Interviewer: The starting design is a nanobody against the ribosomal silencing factor RsfS from Nitrospirota.

Target: MLDRNIKNRAVKIAGLAIDRKAGDTIILDLKGLSTIADYFVICSGENPSQIKAIAEAIDEYFSKKKIFPRGKEGLDFARWVLIDYGDIVIHIFDKETRAFYDLEKFWMDAPRIPVEGDS

Starting nanobody: DVQLVESGGGLVQAGGSLRLSCAASGFTFSRDLMYWGRQAPGKGREWVSGILRIFGAKAYASSVKGRFTISRDNAKNTLYLQMNNLKPEDTALYYCAKKTRDEDLREYWGQGTQVTVSS

Backbone model:
């Protein structure tokens, strides 16, 4: 029951990113593979403006529900923005930086949660 | 200047163990990704294991999972690879690497330490 609520939030975050035209949006299920978080949401933006807009959309939506991140990093350069909600960590990259770090390698065994609107 | 120096390699019988060390200098702290790679004679580089400090996340190639353990000692600025149940297929030059989080997207490598596993 609690996990269903967290999963639904991860799906909502992915939806907010896709609404702002984020590319290659994925959700990784980390339960059983790590204690860091239950889910990662990973997506790409085309430029710093779009990356910031994605981050702002997520922040605005959850702050209205009084849900606040434990931390945010990377907004000033907007090449890799990290938003930590505890059970969910969001990664918003530009394409070059995403390929360089290849965080998905660390979690290649993680199940992917289906994201609507990916076609 | 960033410098990575590997040690702990050597000749070992199949089934044996070695502990590799990577002493890092030229930087004071890092949210960087660090990893071990290896290169066997006549083959390309193979990613072995990585650690992402910001989350304490660890990842392993399937060929070494369950046998190798990556760790880091922040006080000594040293990365370790504990290698157990070594096989002849593990014979390679082992090197550590660091990917910076900075705007330059830089990657640094050590010169490597040789591991030879005899049957």
């Amino acid at each position: 029951m609690l996990d269903r609520n967290i999963k639904n939030r991860a799906v909502k975050i992915a939806g907010l990113a896709i609404d702002r035209k984020a590319g290659d949006t994925i959700i990784l299920d980390l339960k059983g593979l790590s204690t860091i978080a239950d889910y990662f949401v990973i997506c790409s933006g085309e430029n710093p403006s779009q990356i910031k807009a994605i981050a702002e959309a997520i922040d605005e939506y959850f702050s209205k529900k009084k849900i606040f991140p434990r931390g945010k990093e990377g907004l000033d350069f907007a090449r890799w923005v990290l938003i930590d909600y505890g059970d969910i960590v969001i990664h918003i990259f530009d394409k070059e930086t995403r390929a360089f770090y290849d965080l998905e390698k660390f979690w290649m065994d993680a199940p992917r949660i289906p994201v609507e609107g990916d076609s | 200047d960033v410098q990575l120096v590997e040690s702990g390699g050597g000749l070992v019988q199949a089934g044996g163990s070695l502990r590799l060390s990577c002493a890092a200098s030229g930087f004071t702290f890092s949210r960087d990704l660090m990893y071990w790679g290896r290169q066997a004679p006549g083959k390309g580089r193979e990613w072995v294991s990585g650690i992402l400090r910001i989350f304490g996340a660890k990842a392993y190639a399937s060929s070494v999972k369950g046998r190798f353990t990556i760790s880091r000692d922040n006080a000594k600025n040293t990365l370790y690879l504990q290698m157990n149940n070594l096989k002849p297929e593990d014979t390679a030059l082992y090197y550590c690497a660091k990917k910076t989080r900075d705007e330059d997207l830089r990657e640094y490598w050590g010169q490597g330490t040789q591991v030879t596993v005899s049957s």

How does it sit?

Designer: The structures are computed, and every binding change reflects a model's assessment of the interface, not a measurement. Numbering runs sequentially along each chain, without an antibody scheme. In the binder's CDR2, F55 lies in a largely hydrophobic patch of target I36, F40, L82, V89 and H91. CDR3 covers target F100 and Y101, while R31 in CDR1 forms a salt bridge with target E73.

Interviewer: Take F55Y/K99H. Binder F55 occupies that patch, and K99 lies against target F100, hydrogen bonding to its backbone. Is binding increased, decreased or unchanged?

Designer: Decreased, in the prediction. No reliable pose emerges, so I can only infer that the patch resists a hydroxyl or that histidine lacks lysine's reach.

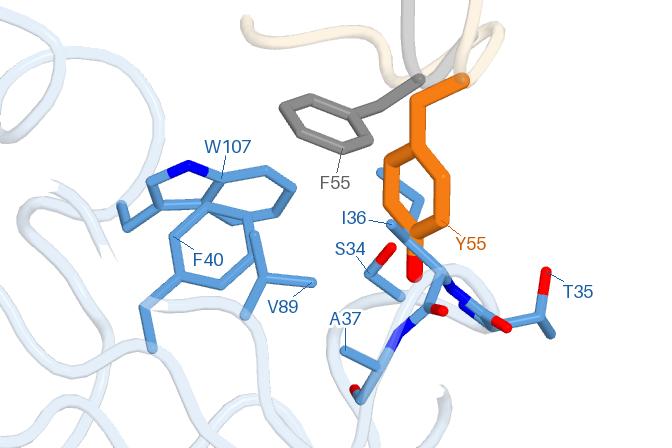
F55Y overlaid on the parent pose, with the old side chain gray, the new one orange, and target residues including I36, F40 and V89 blue. Each close-up shows one of several predicted models, with close polar atoms joined by dashes; only those that persist from model to model count as bonds in the text.

Interviewer: R31H/R106F changes the partner of target E73 and a CDR3 arginine that grazes target F100. Which way does affinity shift?

Designer: Neither way; predicted affinity is about the same. Binder H31 touches target E73 and W80, and its backbone bonds to target Y101, perhaps offsetting the lost salt bridge. The parent sequence, our best so far, stays.

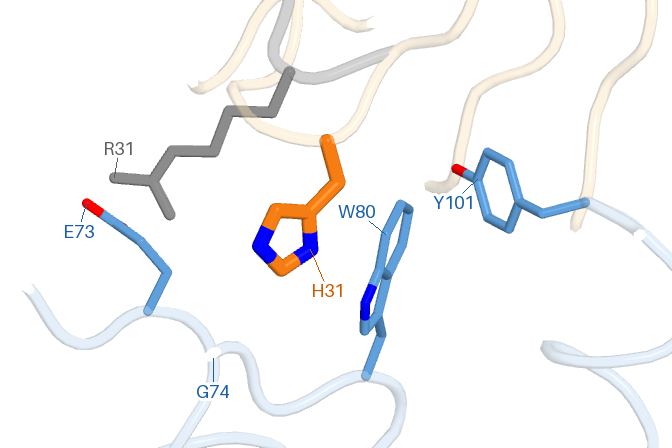
R31H near target E73, W80 and Y101, with the old binder overlaid on the new pose.

Interviewer: In L33I/K58R/K99E, binder L33 rests on target F106, K58 skims it, and K99 bonds to target F100. What is the consequence?

Designer: Decline, and a large predicted one. The mutant cannot be placed reliably. Glutamate cannot donate lysine's hydrogen bond, though the other edits may contribute.

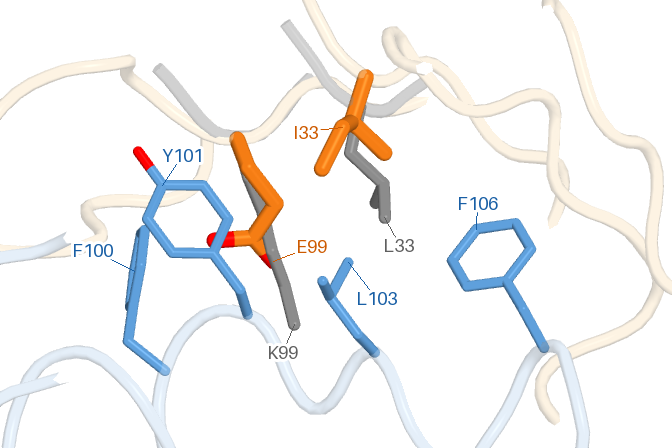
K99E and L33I overlaid on the parent pose, near target F100, Y101 and F106.

Interviewer: F55L/D104E/R106Y alters the binder's ring in the hydrophobic patch, a CDR3 aspartate without steady contact, and the arginine grazing target F100. With only those differences, would binding remain the same?

Designer: No, it is predicted to increase greatly, and this becomes the parent sequence. Binder L55 keeps target I36, F40, L82 and V89 but leaves H91. Binder R31 and L52 gain contacts with target W80, amid other shifts. Leucine may fit the patch more comfortably, but its share is not isolated.

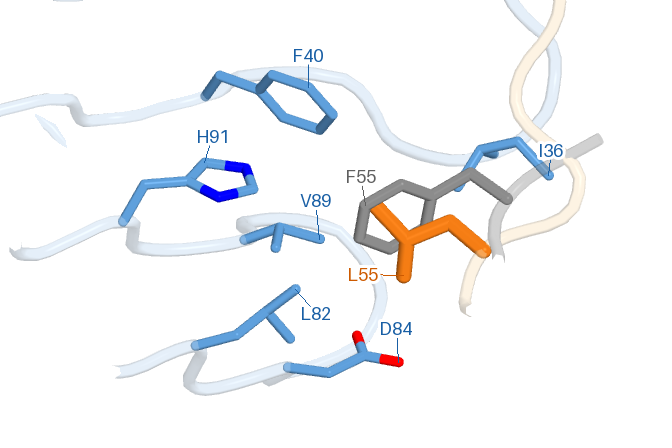
F55L among target I36, F40, L82, V89 and H91.

Interviewer: Binder R31 now bonds to the backbone of target W80, and K99 touches target F100 and Y101. Does R31W/K99S improve on the parent sequence?

Designer: No, predicted binding falls sharply, with no dependable pose. Serine may be too short to replace lysine, or tryptophan may fit poorly; this mutant cannot separate them.

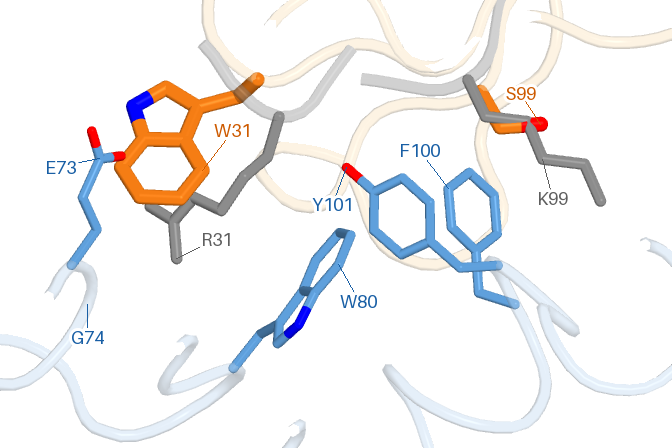
R31W/K99S overlaid on the parent pose, near target E73, W80 and F100.

Interviewer: Binder L33 touches target Y101 and F106, while L105 lies against target E96, T97 and F100. How would you classify binding for L33V/L105W?

Designer: Greatly decreased, the model suggests. Placement is uncertain, but tryptophan could crowd that helical surface while valine reaches less far toward the aromatic rings.

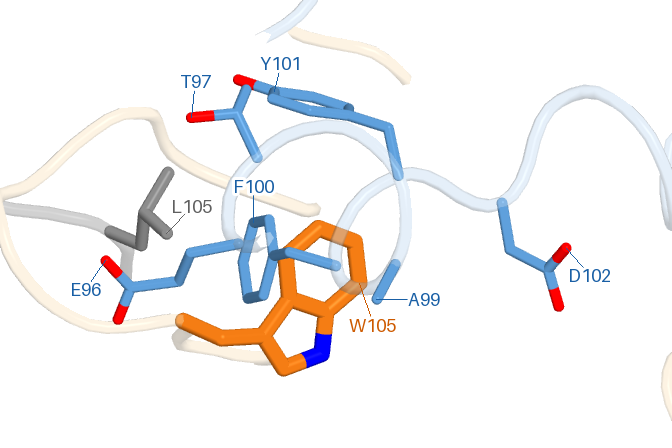
L105W overlaid on the parent pose, beside target E96, T97 and F100.

Interviewer: L33V/L105V shortens those same two leucines. Which direction does affinity take?

Designer: Downward; it likely drops a long way. Binder V33 still touches target Y101 and F106, but V105 has no steady contact. That points toward lost reach at 105, without clearing V33.

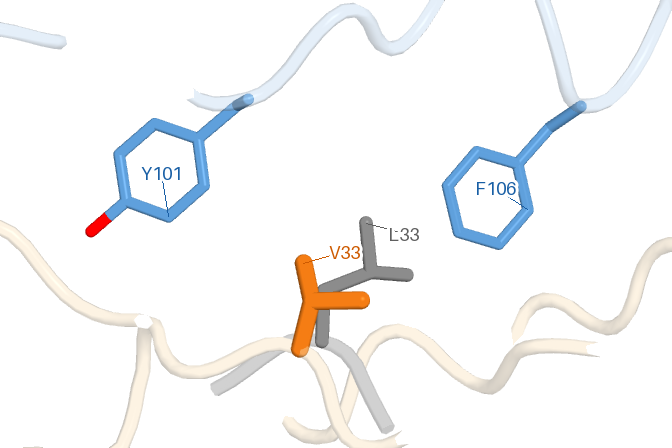
L33V beside target Y101 and F106.

Interviewer: Binder T100, in CDR3, only brushes target F100 and Y101. A verdict on T100V?

Designer: Decline, as predicted. Valine brushes the same residues, and binder R101 even gains contacts, including a salt bridge to target D94. The contacts do not explain this loss.

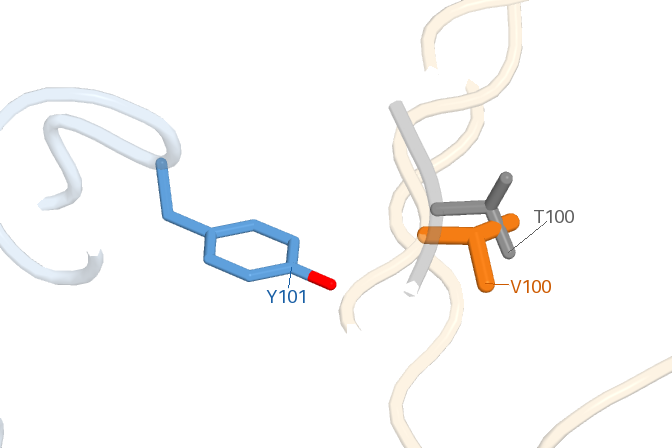
T100V beside target Y101.

Interviewer: L33E/A59R/L105Y replaces both leucines again, plus binder A59, which nestles against target F106 and W107. Would binding stay the same?

Designer: No, it is expected to decrease steeply, and no trustworthy pose results. Two new charges beside aromatic surfaces are plausible causes, as is the bulkier ring at 105.

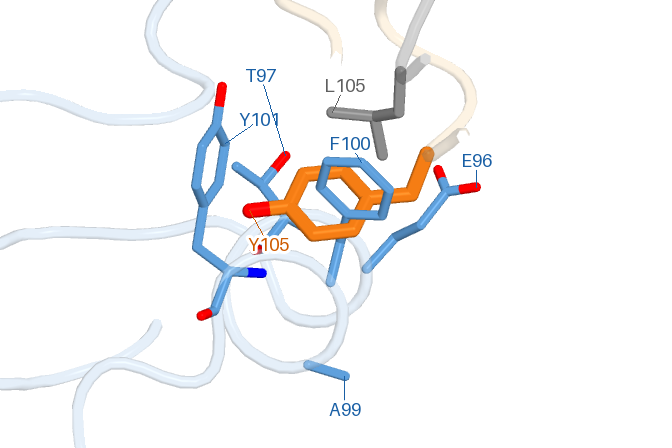
L105Y overlaid on the parent pose, near target E96, T97 and F100.

Interviewer: L33I/L55V changes the leucine on target Y101 and F106 and the one in the hydrophobic patch. Has binding improved?

Designer: No, modelled binding is far weaker, with the pose unresolved. Both replacements stay hydrophobic but branch nearer the backbone, suggesting that shape matters at one site or both.

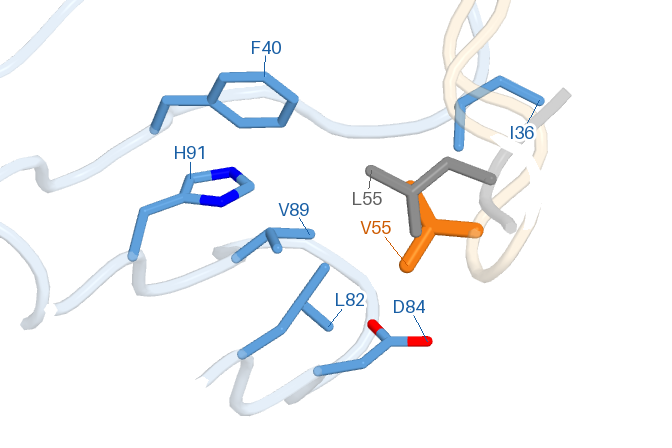
L55V among target I36, F40, L82 and V89.

Interviewer: A59D changes only the CDR2 alanine against target F106 and W107. Increased, decreased or unchanged?

Designer: Decreased, by a wide predicted margin. There is no reliable pose to inspect, but burying a carboxylate against those rings probably costs hydration without supplying a partner.

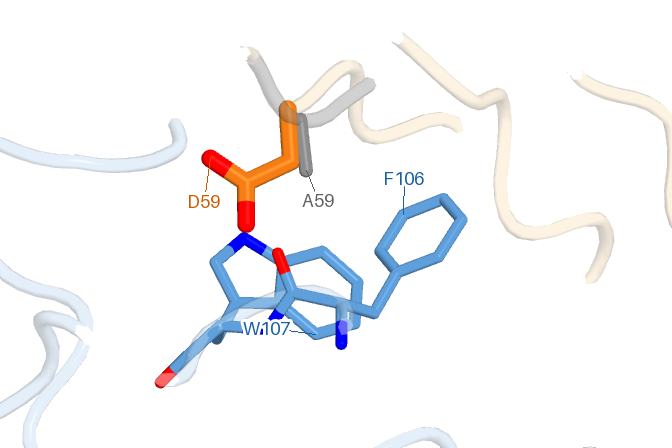
A59D overlaid on the parent pose, beside target F106 and W107.

Interviewer: Binder L55 fills the patch, and A57 touches target I36 and W107. Where does L55Y/A57G send affinity?

Designer: Downward; it likely drops substantially. Binder Y55 keeps target I36 and L82 but loses F40 and V89, while G57 hardly reaches target I36. Poorer hydrophobic packing is a reasonable explanation.

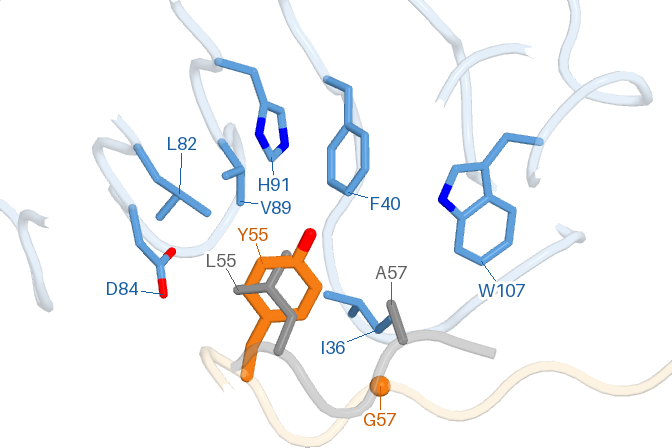
L55Y/A57G near target I36, F40, L82 and W107.

Interviewer: R31K/A57V/A59S changes the arginine on target W80 and both alanines beside target W107. What is the binding consequence, briefly?

Designer: Essentially none is predicted, so the parent sequence stays. Binder K31 preserves arginine's contacts, V57 adds target F40, and S59 hydrogen bonds to the backbone of target F106. These modest changes appear tolerated together.

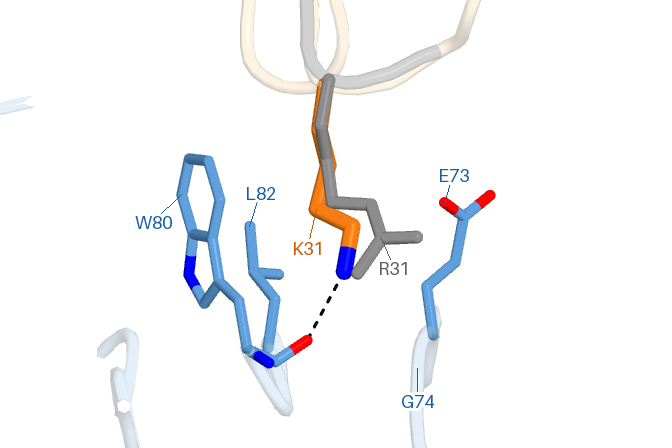
R31K near target E73, G74, W80 and L82.

Interviewer: Binder K99 bonds to the backbone of target F100, and T100 lightly touches target F100 and Y101. Would K99L/T100M leave binding as it is?

Designer: No, computed binding decreases heavily, without a convincing pose. Leucine cannot supply that side-chain hydrogen bond, although methionine's bulk could also matter.

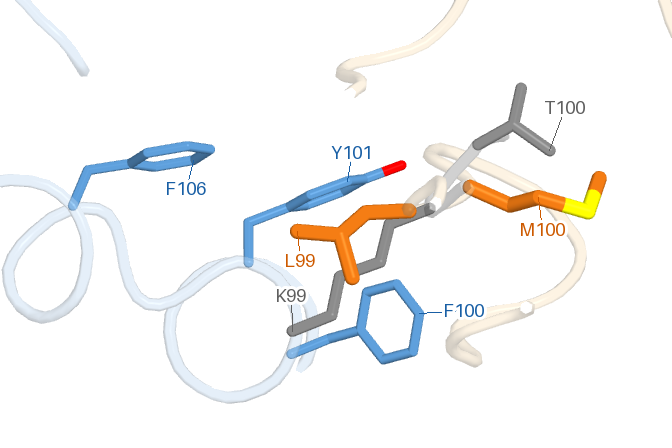
K99L/T100M near target F100, Y101 and F106.

Interviewer: Binder G56, in CDR2, just grazes target I36. Does G56N bind better than the parent sequence?

Designer: Yes, predicted binding improves, and the edit is carried forward. Asparagine still only grazes target I36. Binder R31 gains target E73, while binder I54 loses target L82. These contacts offer no clear explanation.

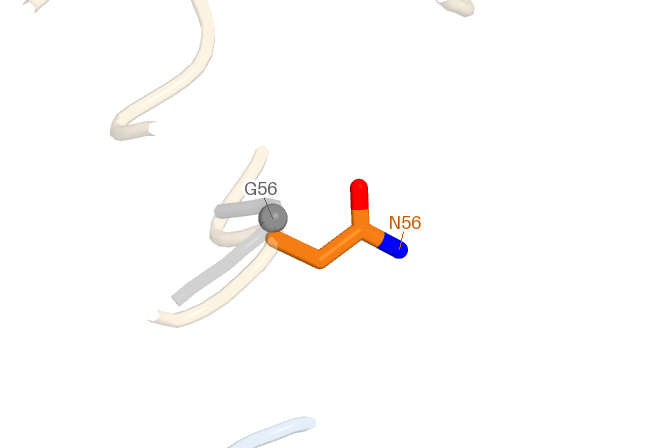
G56N, with no target residue close enough to be drawn.

Interviewer: L52W/K99Y replaces the CDR2 leucine against target W80 and the lysine on target F100 and Y101. How do you classify its effect?

Designer: Predicted binding is strongly decreased, and the model settles on no clear pose. Two large rings may crowd the interface, and lysine's hydrogen bond is probably lost.

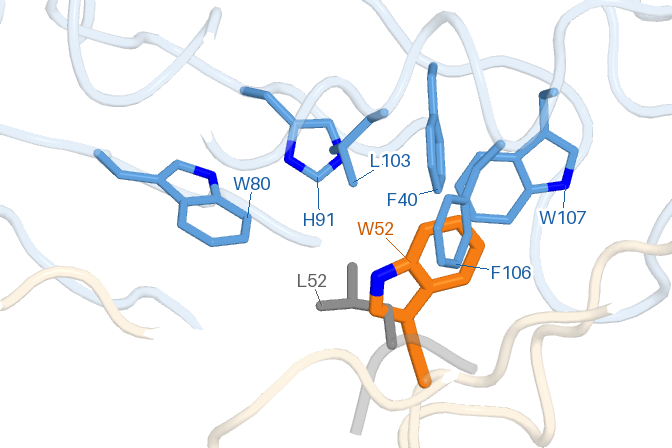
L52W overlaid on the parent pose, near target W80, L103 and F106.

Interviewer: Binder R31 touches target E73, W80 and L82. Binder R101 bonds to target T97 and Y101 and sits near the positive target R79. Which way does R31W/R101M move affinity?

Designer: Upward; affinity likely rises, making this the parent sequence. Binder W31 covers target E73, G74, W80 and L82, while M101 lies against target R79, W80 and Y101. Both backbones bond to target Y101. Broader packing and relief of charge repulsion may each help. Tryptophan's acceptance here also casts suspicion on K99S in the earlier pairing.

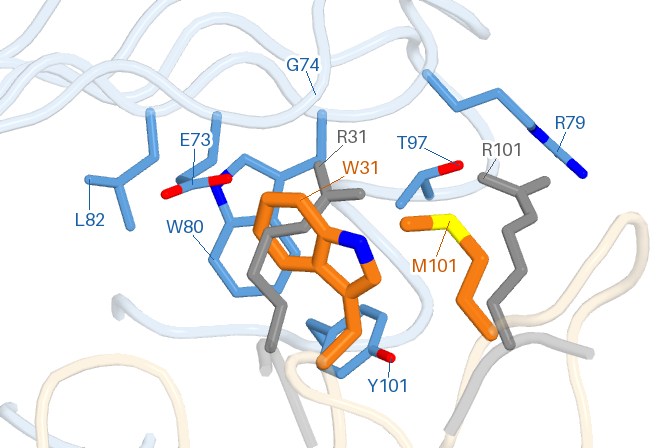
R31W/R101M near target E73, R79, W80 and Y101.

Interviewer: W31F/M34E/M101P changes those two residues around target W80, plus binder M34, which has no steady target contact. In a word?

Designer: Decline, according to the prediction. Binder F31 keeps tryptophan's contacts and E34 stays off the target, but P101 loses target R79, W80 and the bond to Y101. Proline has no backbone NH to donate, making it a likely contributor, though the other edits may matter.

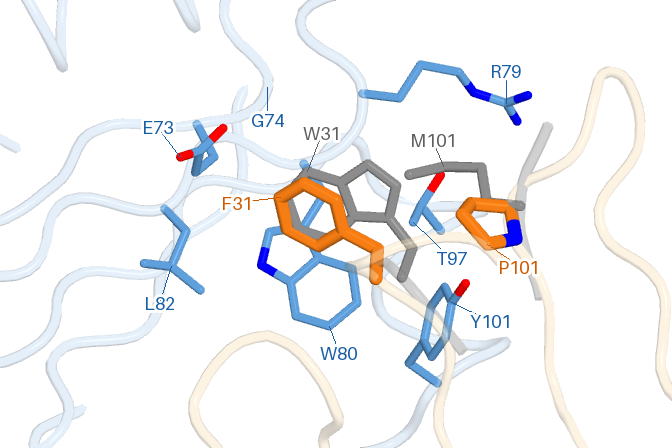
W31F and M101P near target R79, W80 and Y101.

Interviewer: Which design comes out best overall?

Designer: The one carrying R31W/F55L/G56N/R101M/D104E/R106Y, with a confidently modelled interface and far better predicted binding than the start.

Final nanobody: DVQLVESGGGLVQAGGSLRLSCAASGFTFSWDLMYWGRQAPGKGREWVSGILRILNAKAYASSVKGRFTISRDNAKNTLYLQMNNLKPEDTALYYCAKKTMDEELYEYWGQGTQVTVSS

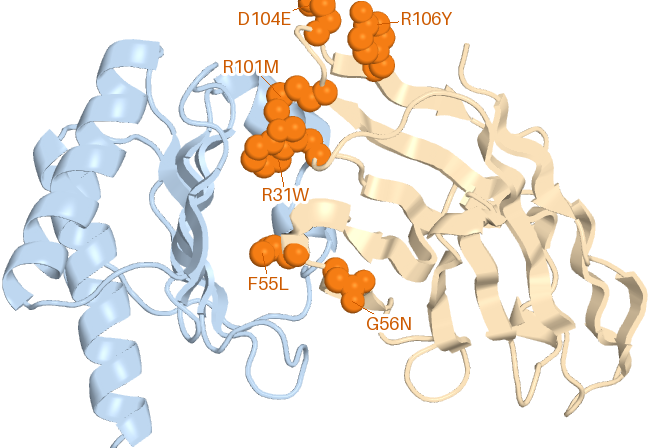
The final complex, with the target pale blue, the binder pale orange, and side chains that differ from the start as orange spheres.

Interviewer: What does this target want from a binder?

Designer: The predictions favor well-fitted hydrophobic side chains supported by hydrogen bonds involving the backbone. On the binder, that means leucine at 55 for the patch around target F40, leucine at 33 against target Y101 and F106, and leucine at 105 along the helix bearing target F100. They favor binder W31 together with M101 around target W80, and K99 reaching the backbone of target F100. Small neutral side chains suit binder 57 and 59, while asparagine at 56 and threonine at 100 are preferred for unclear reasons.

They argue directly against aspartate at binder 59. From combined edits, and so less certainly, they also discourage replacing K99, reshaping those three leucines, or putting proline at 101.